Designing an antibody Fv against a bacterial archease

The target is a bacterial archease: MYRFLEHTADFKIQVIADSLEDLFKESVLALNEFLNPTLGGKTKEEEITLTSENLELLYIDFLSQILTKVYIEKMIFEAVDIKLDLEKNFLTAKLKGIEFKKITKDIKAVTYHQIKIENINGKYLGEFIIDV

The starting Fv, with its heavy chain (HC) and light chain (LC) each numbered sequentially: VH: QVQLQQSDAELVKPGASVKISCKASGYTLTALGAHWVKQKPEQGLEWIGYIDIDDGETKYNEKFKGKATLTADKSSSTAYMQLNSLTSEDSAVYFCKMFMQVYWGQGTTLTVSS VL: DIVMTQSQKFMSTSLGNRVSVTCKASQNVAFRLAWFQQKPGQSPKTLIYSTSHRLSGVPDRFTGSGSGTDFTLTINNVQSEDLAEYFCQQKFSYPLTFGGGTKLEIK

Structure prediction before any mutation:
Amino acid sequence: MYRFLEHTADFKIQVIADSLEDLFKESVLALNEFLNPTLGGKTKEEEITLTSENLELLYIDFLSQILTKVYIEKMIFEAVDIKLDLEKNFLTAKLKGIEFKKITKDIKAVTYHQIKIENINGKYLGEFIIDV
Amino acid sequence: QVQLQQSDAELVKPGASVKISCKASGYTLTALGAHWVKQKPEQGLEWIGYIDIDDGETKYNEKFKGKATLTADKSSSTAYMQLNSLTSEDSAVYFCKMFMQVYWGQGTTLTVSS
Amino acid sequence: DIVMTQSQKFMSTSLGNRVSVTCKASQNVAFRLAWFQQKPGQSPKTLIYSTSHRLSGVPDRFTGSGSGTDFTLTINNVQSEDLAEYFCQQKFSYPLTFGGGTKLEIK
């Protein structure tokens, strides 16, 4: 589950999930909901890998890479499988993409400002800000 | 937790109009879209339309153009659906759906009775 | 408009069995397919989106599969609380159409 919270300059997105993998997957869906695309065209599957200095940076780096792919490839993506290695801060994700004809709202960046991942009562909360 | 609270059940006469509300509680949800769905007893679900609460942009199922008008109040995180020129065919439960695929409102029963 | 067809309107099974609910789209909807559960007198509840991604809190006995035009919701080890109607919905193009529903009866 995720939701948008009002913020003074941009939008803050909060996602709550049962696992870290689901947190990452559902955060991608939040980006897609904001973009609100008109779909059409080819699909593809691909795999990405990345590493970062810590879990919170891995989270934002992942979302930023997805956003970059959206604009470069003219596709929206959904993460169908995510594997995390928390000792190495390493991620592998399988993605499914669909070409879009247009998007309704732009996202300029997923920012590193005020990123947060917390475990609350056995669930994971993730928060991040998008610059629009 | 986010909750979607819809307005109470309505009993109205043919030819009237009704305005159903759907409010997200606990925060301001200015970036969310609201989807509206119709369900008649013993029948399936019909997608009515969508409104972007932030900028007011709408999409309608062609079947419901002229019947339904979607509006939103950004400051109260409330979406509205007005149904016009009511007939018995409009008697149904109407659901709002916000916050992606996850949250459904509790439904608003509309009964149009002569 | 994309027509979503659930050919089985009613299904009956016993506790512990495996049941499959099918959904067919009139044209390619890629992986943009969701499944909902609606218990009597309740609002629909989202089970699965993107064909196979189970939402948090949904039991792992629910699985989704398929692509393109043919989709399946599988319920393993059916429990008494699974008595409900199941709907598919495509999220590929507007209008976002639903299947006609499949009512699952237990025993």
């Amino acid at each position: 589950m995720y939701r948008f919270l009002e913020h003074t300059a941009d939008f803050k997105i909060q996602v709550i999930a049962d696992s870290l993998e689901d947190l990452f997957k559902e955060s991608v869906l939040a980006l897609n909901e904001f973009l609100n695309p008109t779909l059409g065209g080819k699909t593809k599957e691909e795999e990405i890998t990345l590493t970062s200095e810590n879990l919170e940076l891995l989270y934002i780096d992942f979302l930023s890479q997805i956003l970059t792919k959206v604009y470069i490839e003219k596709m929206i993506f959904e993460a169908v499988d995510i594997k995390l290695d928390l000792e190495k801060n390493f991620l592998t994700a399988k993605l499914k993409g669909i070409e879009f004809k247009k998007i309704t709202k732009d996202i300029k960046a997923v920012t590193y400002h005020q990123i947060k991942i917390e475990n609350i009562n056995g669930k994971y909360l993730g928060e991040f800000i998008i610059d629009v | 937790q986010v909750q979607l609270q819809q307005s109470d059940a309505e009993l109205v006469k043919p030819g009237a109009s009704v305005k159903i509300s759907c409010k997200a509680s606990g925060y301001t949800l200015t970036a969310l879209g609201a989807h509206w769905v119709k369900q008649k007893p013993e029948q399936g679900l019909e997608w009515i339309g969508y409104i972007d609460i932030d900028d007011g942009e709408t999409k309608y199922n062609e079947k419901f153009k002229g019947k339904a008008t979607l509006t939103a109040d950004k400051s109260s995180s409330t979406a509205y659906m007005q149904l016009n020129s009511l007939t018995s065919e409009d008697s149904a439960v109407y659901f709002c759906k916000m916050f992606m695929q996850v949250y459904w409102g509790q439904g608003t029963t509309l009964t149009v009775s002569s | 408009d994309i027509v979503m067809t659930q050919s089985q309107k009613f299904m009956s099974t016993s506790l512990g069995n495996r049941v499959s609910v099918t959904c067919k789209a009139s044209q390619n909807v890629a992986f943009r397919l969701a499944w909902f559960q609606q218990k009597p007198g309740q609002s629909p509840k989202t089970l699965i989106y993107s064909t196979s991604h189970r939402l948090s809190g949904v039991p792992d006995r629910f699985t989704g599969s398929g692509s393109g035009t043919d989709f399946t919701l599988t319920i393993n080890n059916v429990q008494s609380e699974d008595l409900a109607e199941y709907f598919c919905q495509q999220k590929f193009s507007y209008p976002l159409t639903f299947g006609g529903g499949t009512k699952l009866e237990i025993k």

All structures and effects on binding described here are computed, and none has been tested by experiment.

1. What happens if the HC takes Y to H at position 27 in CDR-H1 and E to D at position 57 in CDR-H2? The pair is predicted to be neutral. HC Y27 has no stable contact, and H27 only grazes target Q14, while the acid at 57 brushes target T104 at either length. Both sites seem too peripheral to matter much, and the starting design remains the baseline.

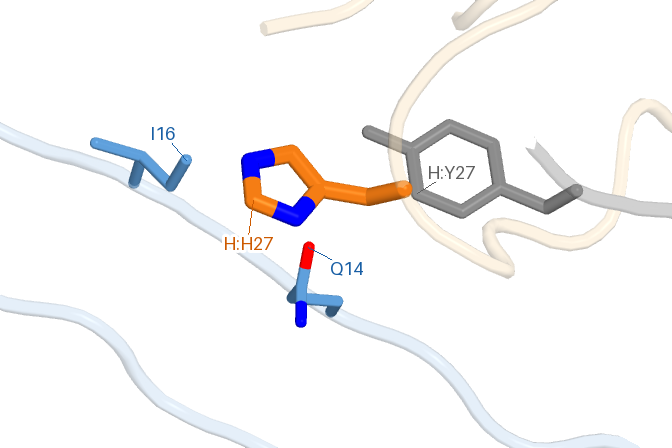
HC Y to H at position 27 near target Q14 and I16, with the old binder overlaid on the new pose, the old side chain gray, the new one orange and target residues blue. Dashes in these pictures mark polar contacts in a single prediction; the discussion ignores those that don't recur across predictions.

2. How does a variant fare with L to W at HC position 32 (CDR-H1), Y to H at LC position 49 (framework) and H to Y at LC position 53 (CDR-L2)? It underperforms in silico and is set aside. HC W32 reaches target F11, I13 and F34, but HC A31 loses F11 and F34. LC H49 still rests on target L29, and LC Y53 keeps target K25 while adding hydrogen bonds to D22 and E26. These contacts do not explain the predicted loss.

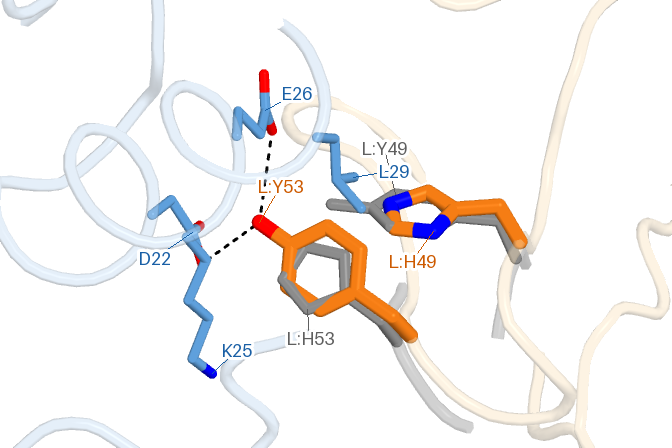
LC H to Y at position 53 and Y to H at position 49, with target D22, K25, E26 and L29.

3. What about V to W at HC position 102, in CDR-H3? The mutation is predicted to be tolerated, with no advantage. HC V102 has no lasting contact, whereas W102 lies against E26 on a target helix and hydrogen-bonds to it. An added contact need not improve a design, and the baseline stands.

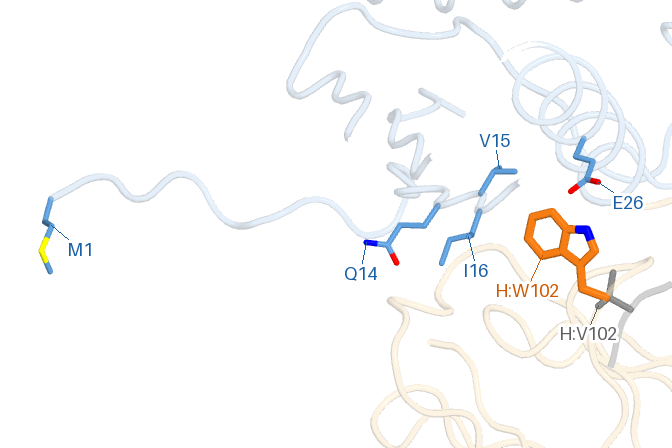
HC V to W at position 102, with target M1, Q14, V15, I16 and E26.

4. Now take Y to I at HC position 27, with S to D at LC position 50 and S to Y at LC position 56, both in CDR-L2. What follows? The variant falls far behind in the prediction and is dropped. In the baseline, LC S50 hydrogen-bonds to target E78, and LC S56 to target E26 and the D18 backbone. The variant cannot be placed reliably on the target, so its contacts are unknown. An acid facing E78 and a bulky ring at 56 are both plausible causes.

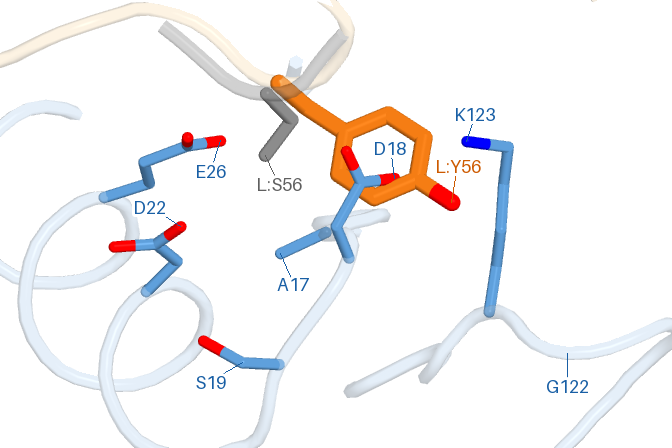
LC S to Y at position 56, overlaid on the earlier design's pose, near target D18, D22 and E26.

5. What comes of L to F at HC position 29 (CDR-H1), F to D at HC position 99 (CDR-H3) and S to R at LC position 56? The set is predicted to be severely damaging and is discarded. HC L29 has no regular partner and HC F99 only skims target Q14, so LC S56 is the one well-connected residue replaced. Arginine might seem suited to the target's nearby acids, but no trustworthy pose emerges, and the blame cannot be assigned.

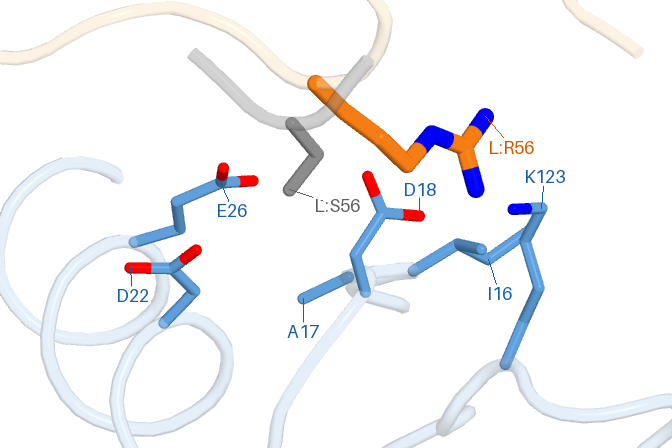
LC S to R at position 56, with target A17, D18, D22 and E26.

6. How does H to N at LC position 53 do alone? It is predicted to be beneficial and becomes the baseline. LC H53 leans on target K25, whereas N53 hydrogen-bonds to the backbone of A79 and sits against V80 on a target strand. The small amide probably suits that backbone better than a ring does. Elsewhere, HC L32 takes over target F34 as HC A31 loses F11 and F34.

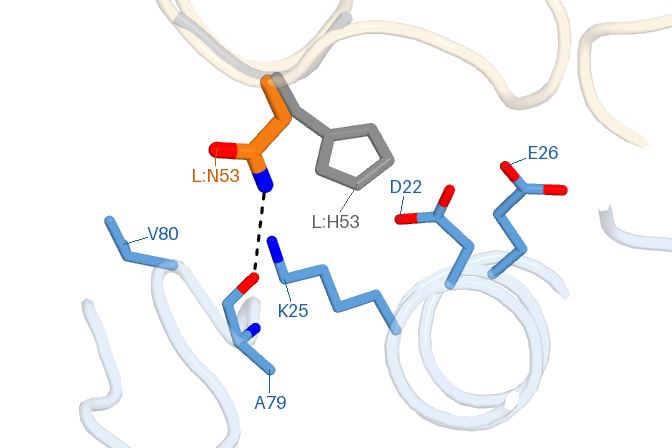
LC H to N at position 53, with target K25, A79 and V80.

7. Suppose CDR-H3 takes F to N at HC position 99 and M to Y at HC position 100, while CDR-L3 takes F to Y at LC position 92. What is the result? This variant outperforms in silico, and all three mutations are carried forward. HC F99 hardly reaches target E33, but N99 forms a backbone hydrogen bond with it. HC Y100 retains the methionine's packing and backbone bond to E33, though not its contact with target A30. LC Y92 stays on target L39, and LC R32 picks up target I98 in its place. Firmer bonding to E33 may contribute, but no mutation is isolated.

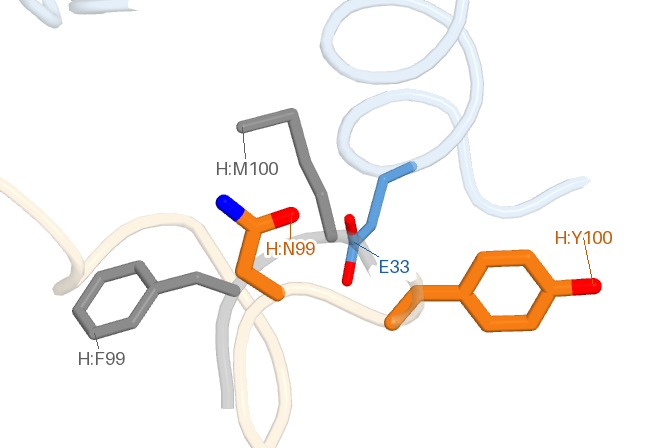
HC M to Y at position 100 and F to N at position 99 beside target E33, with the old binder overlaid on the new pose.

8. What do Q to F at HC position 101 (CDR-H3) and F to W at LC position 31 (CDR-L1) do together? They come out behind in the prediction, leaving the baseline unchanged. HC Q101 rests on target L29, and F101 finds no stable partner. LC W31 covers the same target strand residues as F31: E78, K96, G97 and I98. Giving up the L29 contact may be the cost, although HC Y100 gains target A30 and F34.

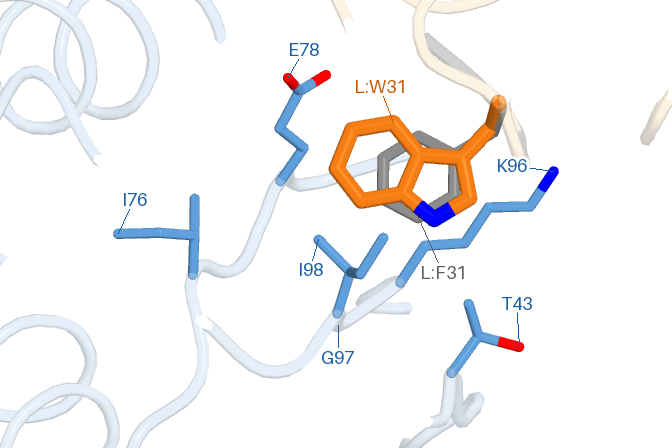
LC F to W at position 31, with target E78, K96, G97 and I98.

9. How about Y to R at HC position 50 (CDR-H2), S to N at LC position 56 and Y to N at LC position 92? The result is a large predicted loss, and none is kept. HC R50 turns a glancing contact with target N36 into packing and hydrogen-bonds to the target E33 backbone. LC N56 preserves the bond to target D18 but loses A17 and E26. LC N92 only skims target L39 and I98, and LC R32 also loses I98. The new polar contacts apparently cannot make up for these losses.

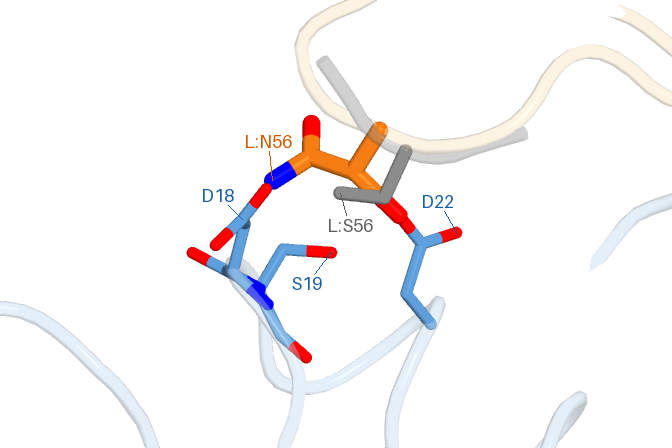
LC S to N at position 56 near target D18, S19 and D22, with the old binder overlaid on the new pose.

10. What is the effect of D to E at HC position 54 (CDR-H2) with R to V at LC position 32 (CDR-L1)? The pair is predicted to be advantageous and joins the baseline. Both mutations give up salt bridges, HC D54's with target K105 and LC R32's with target E78. HC E54 just brushes target F11 and K105, while LC V32 stays on target L39. Meanwhile LC F31, S50 and Y92 gain packing on target T43, E78 and I98, respectively. The compact valine may let its neighbors settle closer, and exposed salt bridges often contribute little.

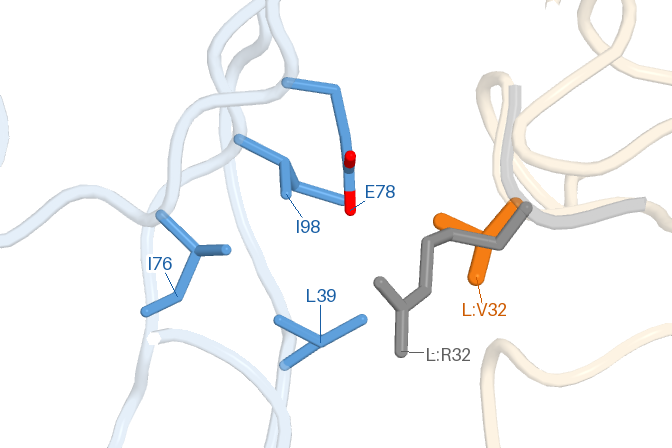
LC R to V at position 32, with target L39, I76, E78 and I98.

11. On this baseline, what do Q to F at HC position 101, V to G at HC position 102 and F to W at LC position 31 achieve? They are predicted to be neutral and are not adopted. HC Q101 now only grazes target Y2, while F101 settles against target V15, E26 and L29. However, HC G102 loses the valine's contact with target M1, and LC W31 loses target T43. The gains and losses may simply cancel.

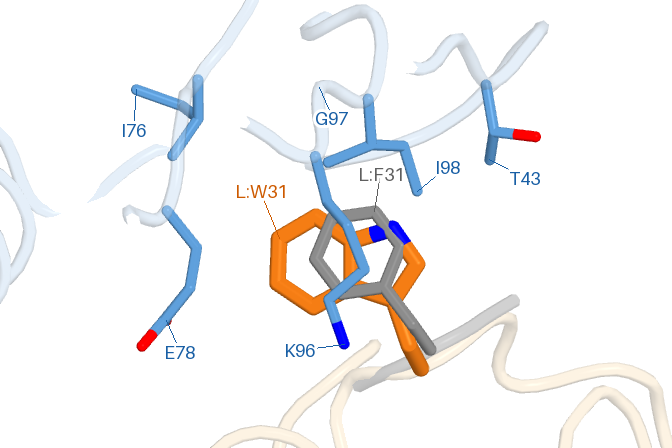
LC F to W at position 31, with target T43, E78, K96, G97 and I98.

12. What if L to E at HC position 32 accompanies Y to T at LC position 92? The variant is predicted to be strongly deleterious and is rejected. HC L32 packs against target F4, E33 and F34, whereas E32 puts a negative charge beside E33. LC T92 scarcely reaches target L39 and I98, which the tyrosine covers, and the pose shifts. Charge repulsion and lost hydrophobic packing could each contribute.

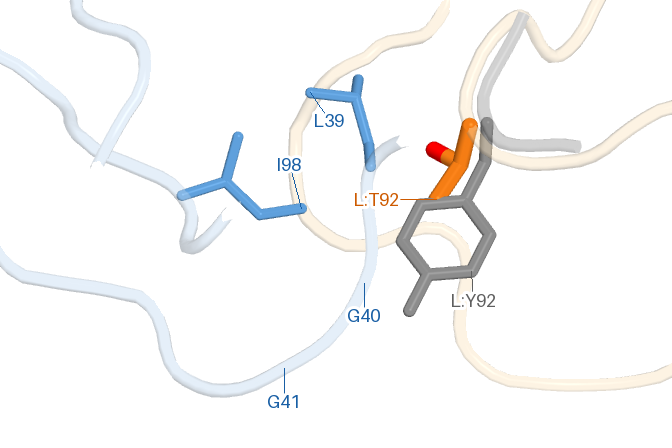
LC Y to T at position 92, with target L39, G40, G41 and I98.

13. How do Q to F at HC position 101 and F to W at LC position 31 fare alongside K to R at LC position 91, in CDR-L3? The combination comes out ahead in the prediction and becomes the baseline. LC W31 loses target T43 but keeps its other packing and adds a hydrogen bond to the target G97 backbone, which phenylalanine's ring cannot make. HC F101 has no stable contact, and LC R91 lightly touches target E33 as well as the L39 that lysine grazes. The tryptophan's bond, absent in variants 8 and 11, may help, so its value seems to depend on context.

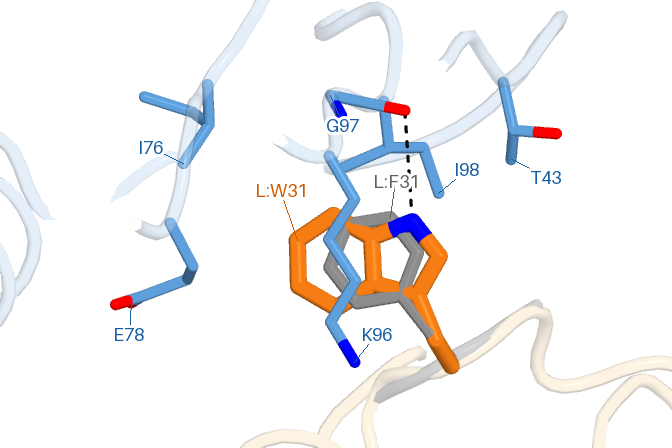
LC F to W at position 31, with target I76, E78, K96, G97 and I98.

14. Next come Y to E at HC position 100 and L to R at LC position 55, in CDR-L2. How do they compare? They underperform in silico and are left out. LC R55 trades the leucine's packing on target E26 for a salt bridge. HC E100 loses the tyrosine's packing and hydrogen bond at target A30 and brings a like charge near target E33. That repulsion plausibly outweighs the new bridge.

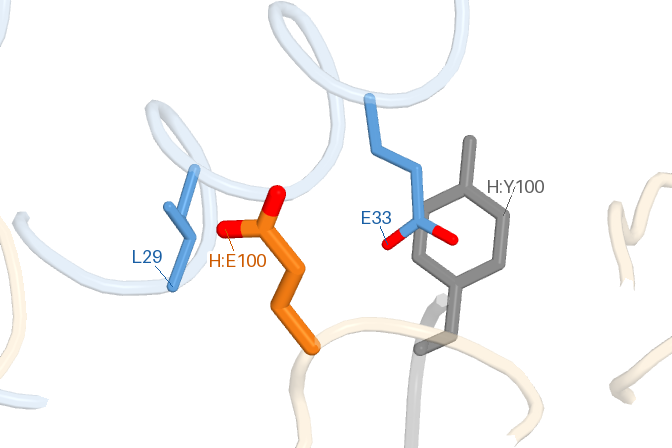
HC Y to E at position 100 near target L29 and E33, with the old binder overlaid on the new pose.

15. What results from three HC mutations, L to F at position 29 and G to A at position 33 in CDR-H1, plus V to G at position 102? The prediction is essentially unchanged, so the baseline stays. HC F29 loses the leucine's contacts with target K12 and Q14, HC A33 grazes target N36, and position 102 has no steady partner either way. As the pose shifts, HC T28 and A31 replace HC T30 and E54 on target F11, and HC D55 loses its bridge to target K105. This edge seems to accept alternative arrangements.

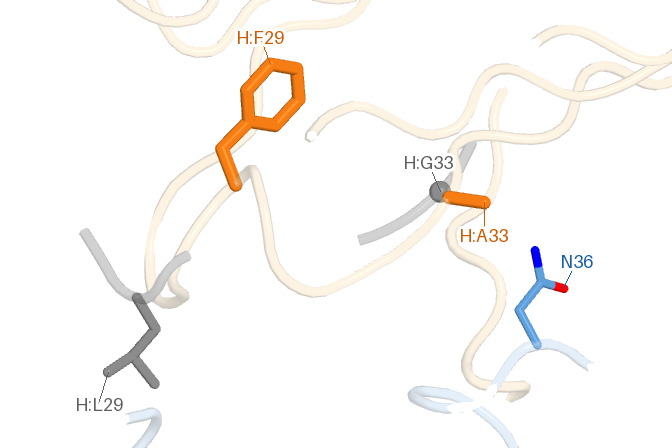
HC L to F at position 29 and G to A at position 33, with target N36 and the old binder overlaid on the new pose.

16. What happens with E to V at HC position 54 and Y to R at HC position 100? The predicted loss is large, and the baseline is retained. HC V54 packs against target F11 as the glutamate does. HC R100 loses the tyrosine's hold on target A30 and finds no stable partner, even though its charge complements target E33. HC L29 and T30 also lose target Q14 and F11. Together with variant 14, this suggests that position 100 needs packing more than either charge.

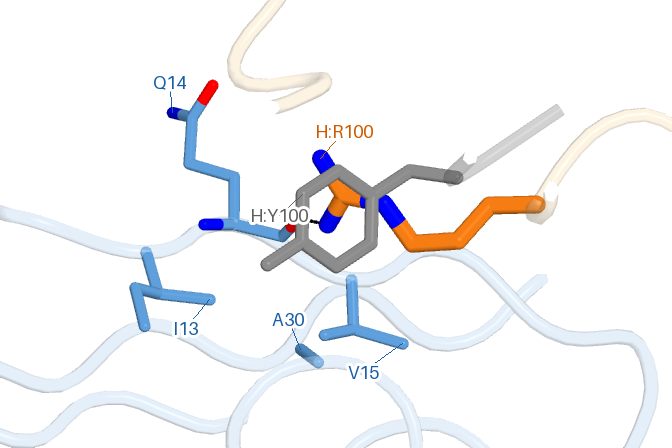
HC Y to R at position 100 near target I13, Q14, V15 and A30, with the old binder overlaid on the new pose.

The best design overall is variant 13, which carries the mutations of variants 6, 7 and 10 and far outperforms the start in silico, with a confidently modeled interface: VH: QVQLQQSDAELVKPGASVKISCKASGYTLTALGAHWVKQKPEQGLEWIGYIDIEDGETKYNEKFKGKATLTADKSSSTAYMQLNSLTSEDSAVYFCKMNYFVYWGQGTTLTVSS VL: DIVMTQSQKFMSTSLGNRVSVTCKASQNVAWVLAWFQQKPGQSPKTLIYSTSNRLSGVPDRFTGSGSGTDFTLTINNVQSEDLAEYFCQQRYSYPLTFGGGTKLEIK

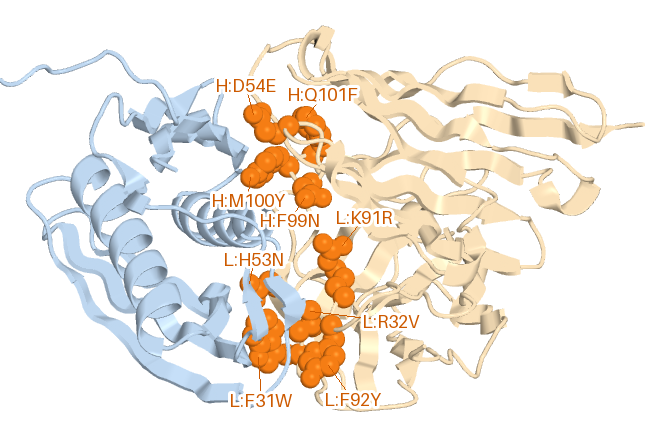
The whole final complex, with the target pale blue, the binder pale orange and side chains that differ from the start as orange spheres.

What does this target want from a binder? The predictions favor aromatic and compact hydrophobic side chains over target L39, E78 and K96 to I98, supplied by LC W31, V32 and Y92. They favor small polar residues in CDR-L2: LC S50 beside target E78, N53 at the A79 backbone and S56 at D18 and E26. Along the target helix, they favor uncharged partners, with LC Y49 on L29, HC Y100 on A30 and HC N99 on E33. HC D52 and D55 pair with target K105, while CDR-H1 contacts around target F11 appear adaptable.

The predictions argue against acids near target E33, either charge at HC 100, small polar residues at LC 92 and larger residues at LC 56, though each of these was tried only alongside other mutations. Overall, they favor close packing and hydrogen bonds to the target's backbone over simply adding bulk or salt bridges.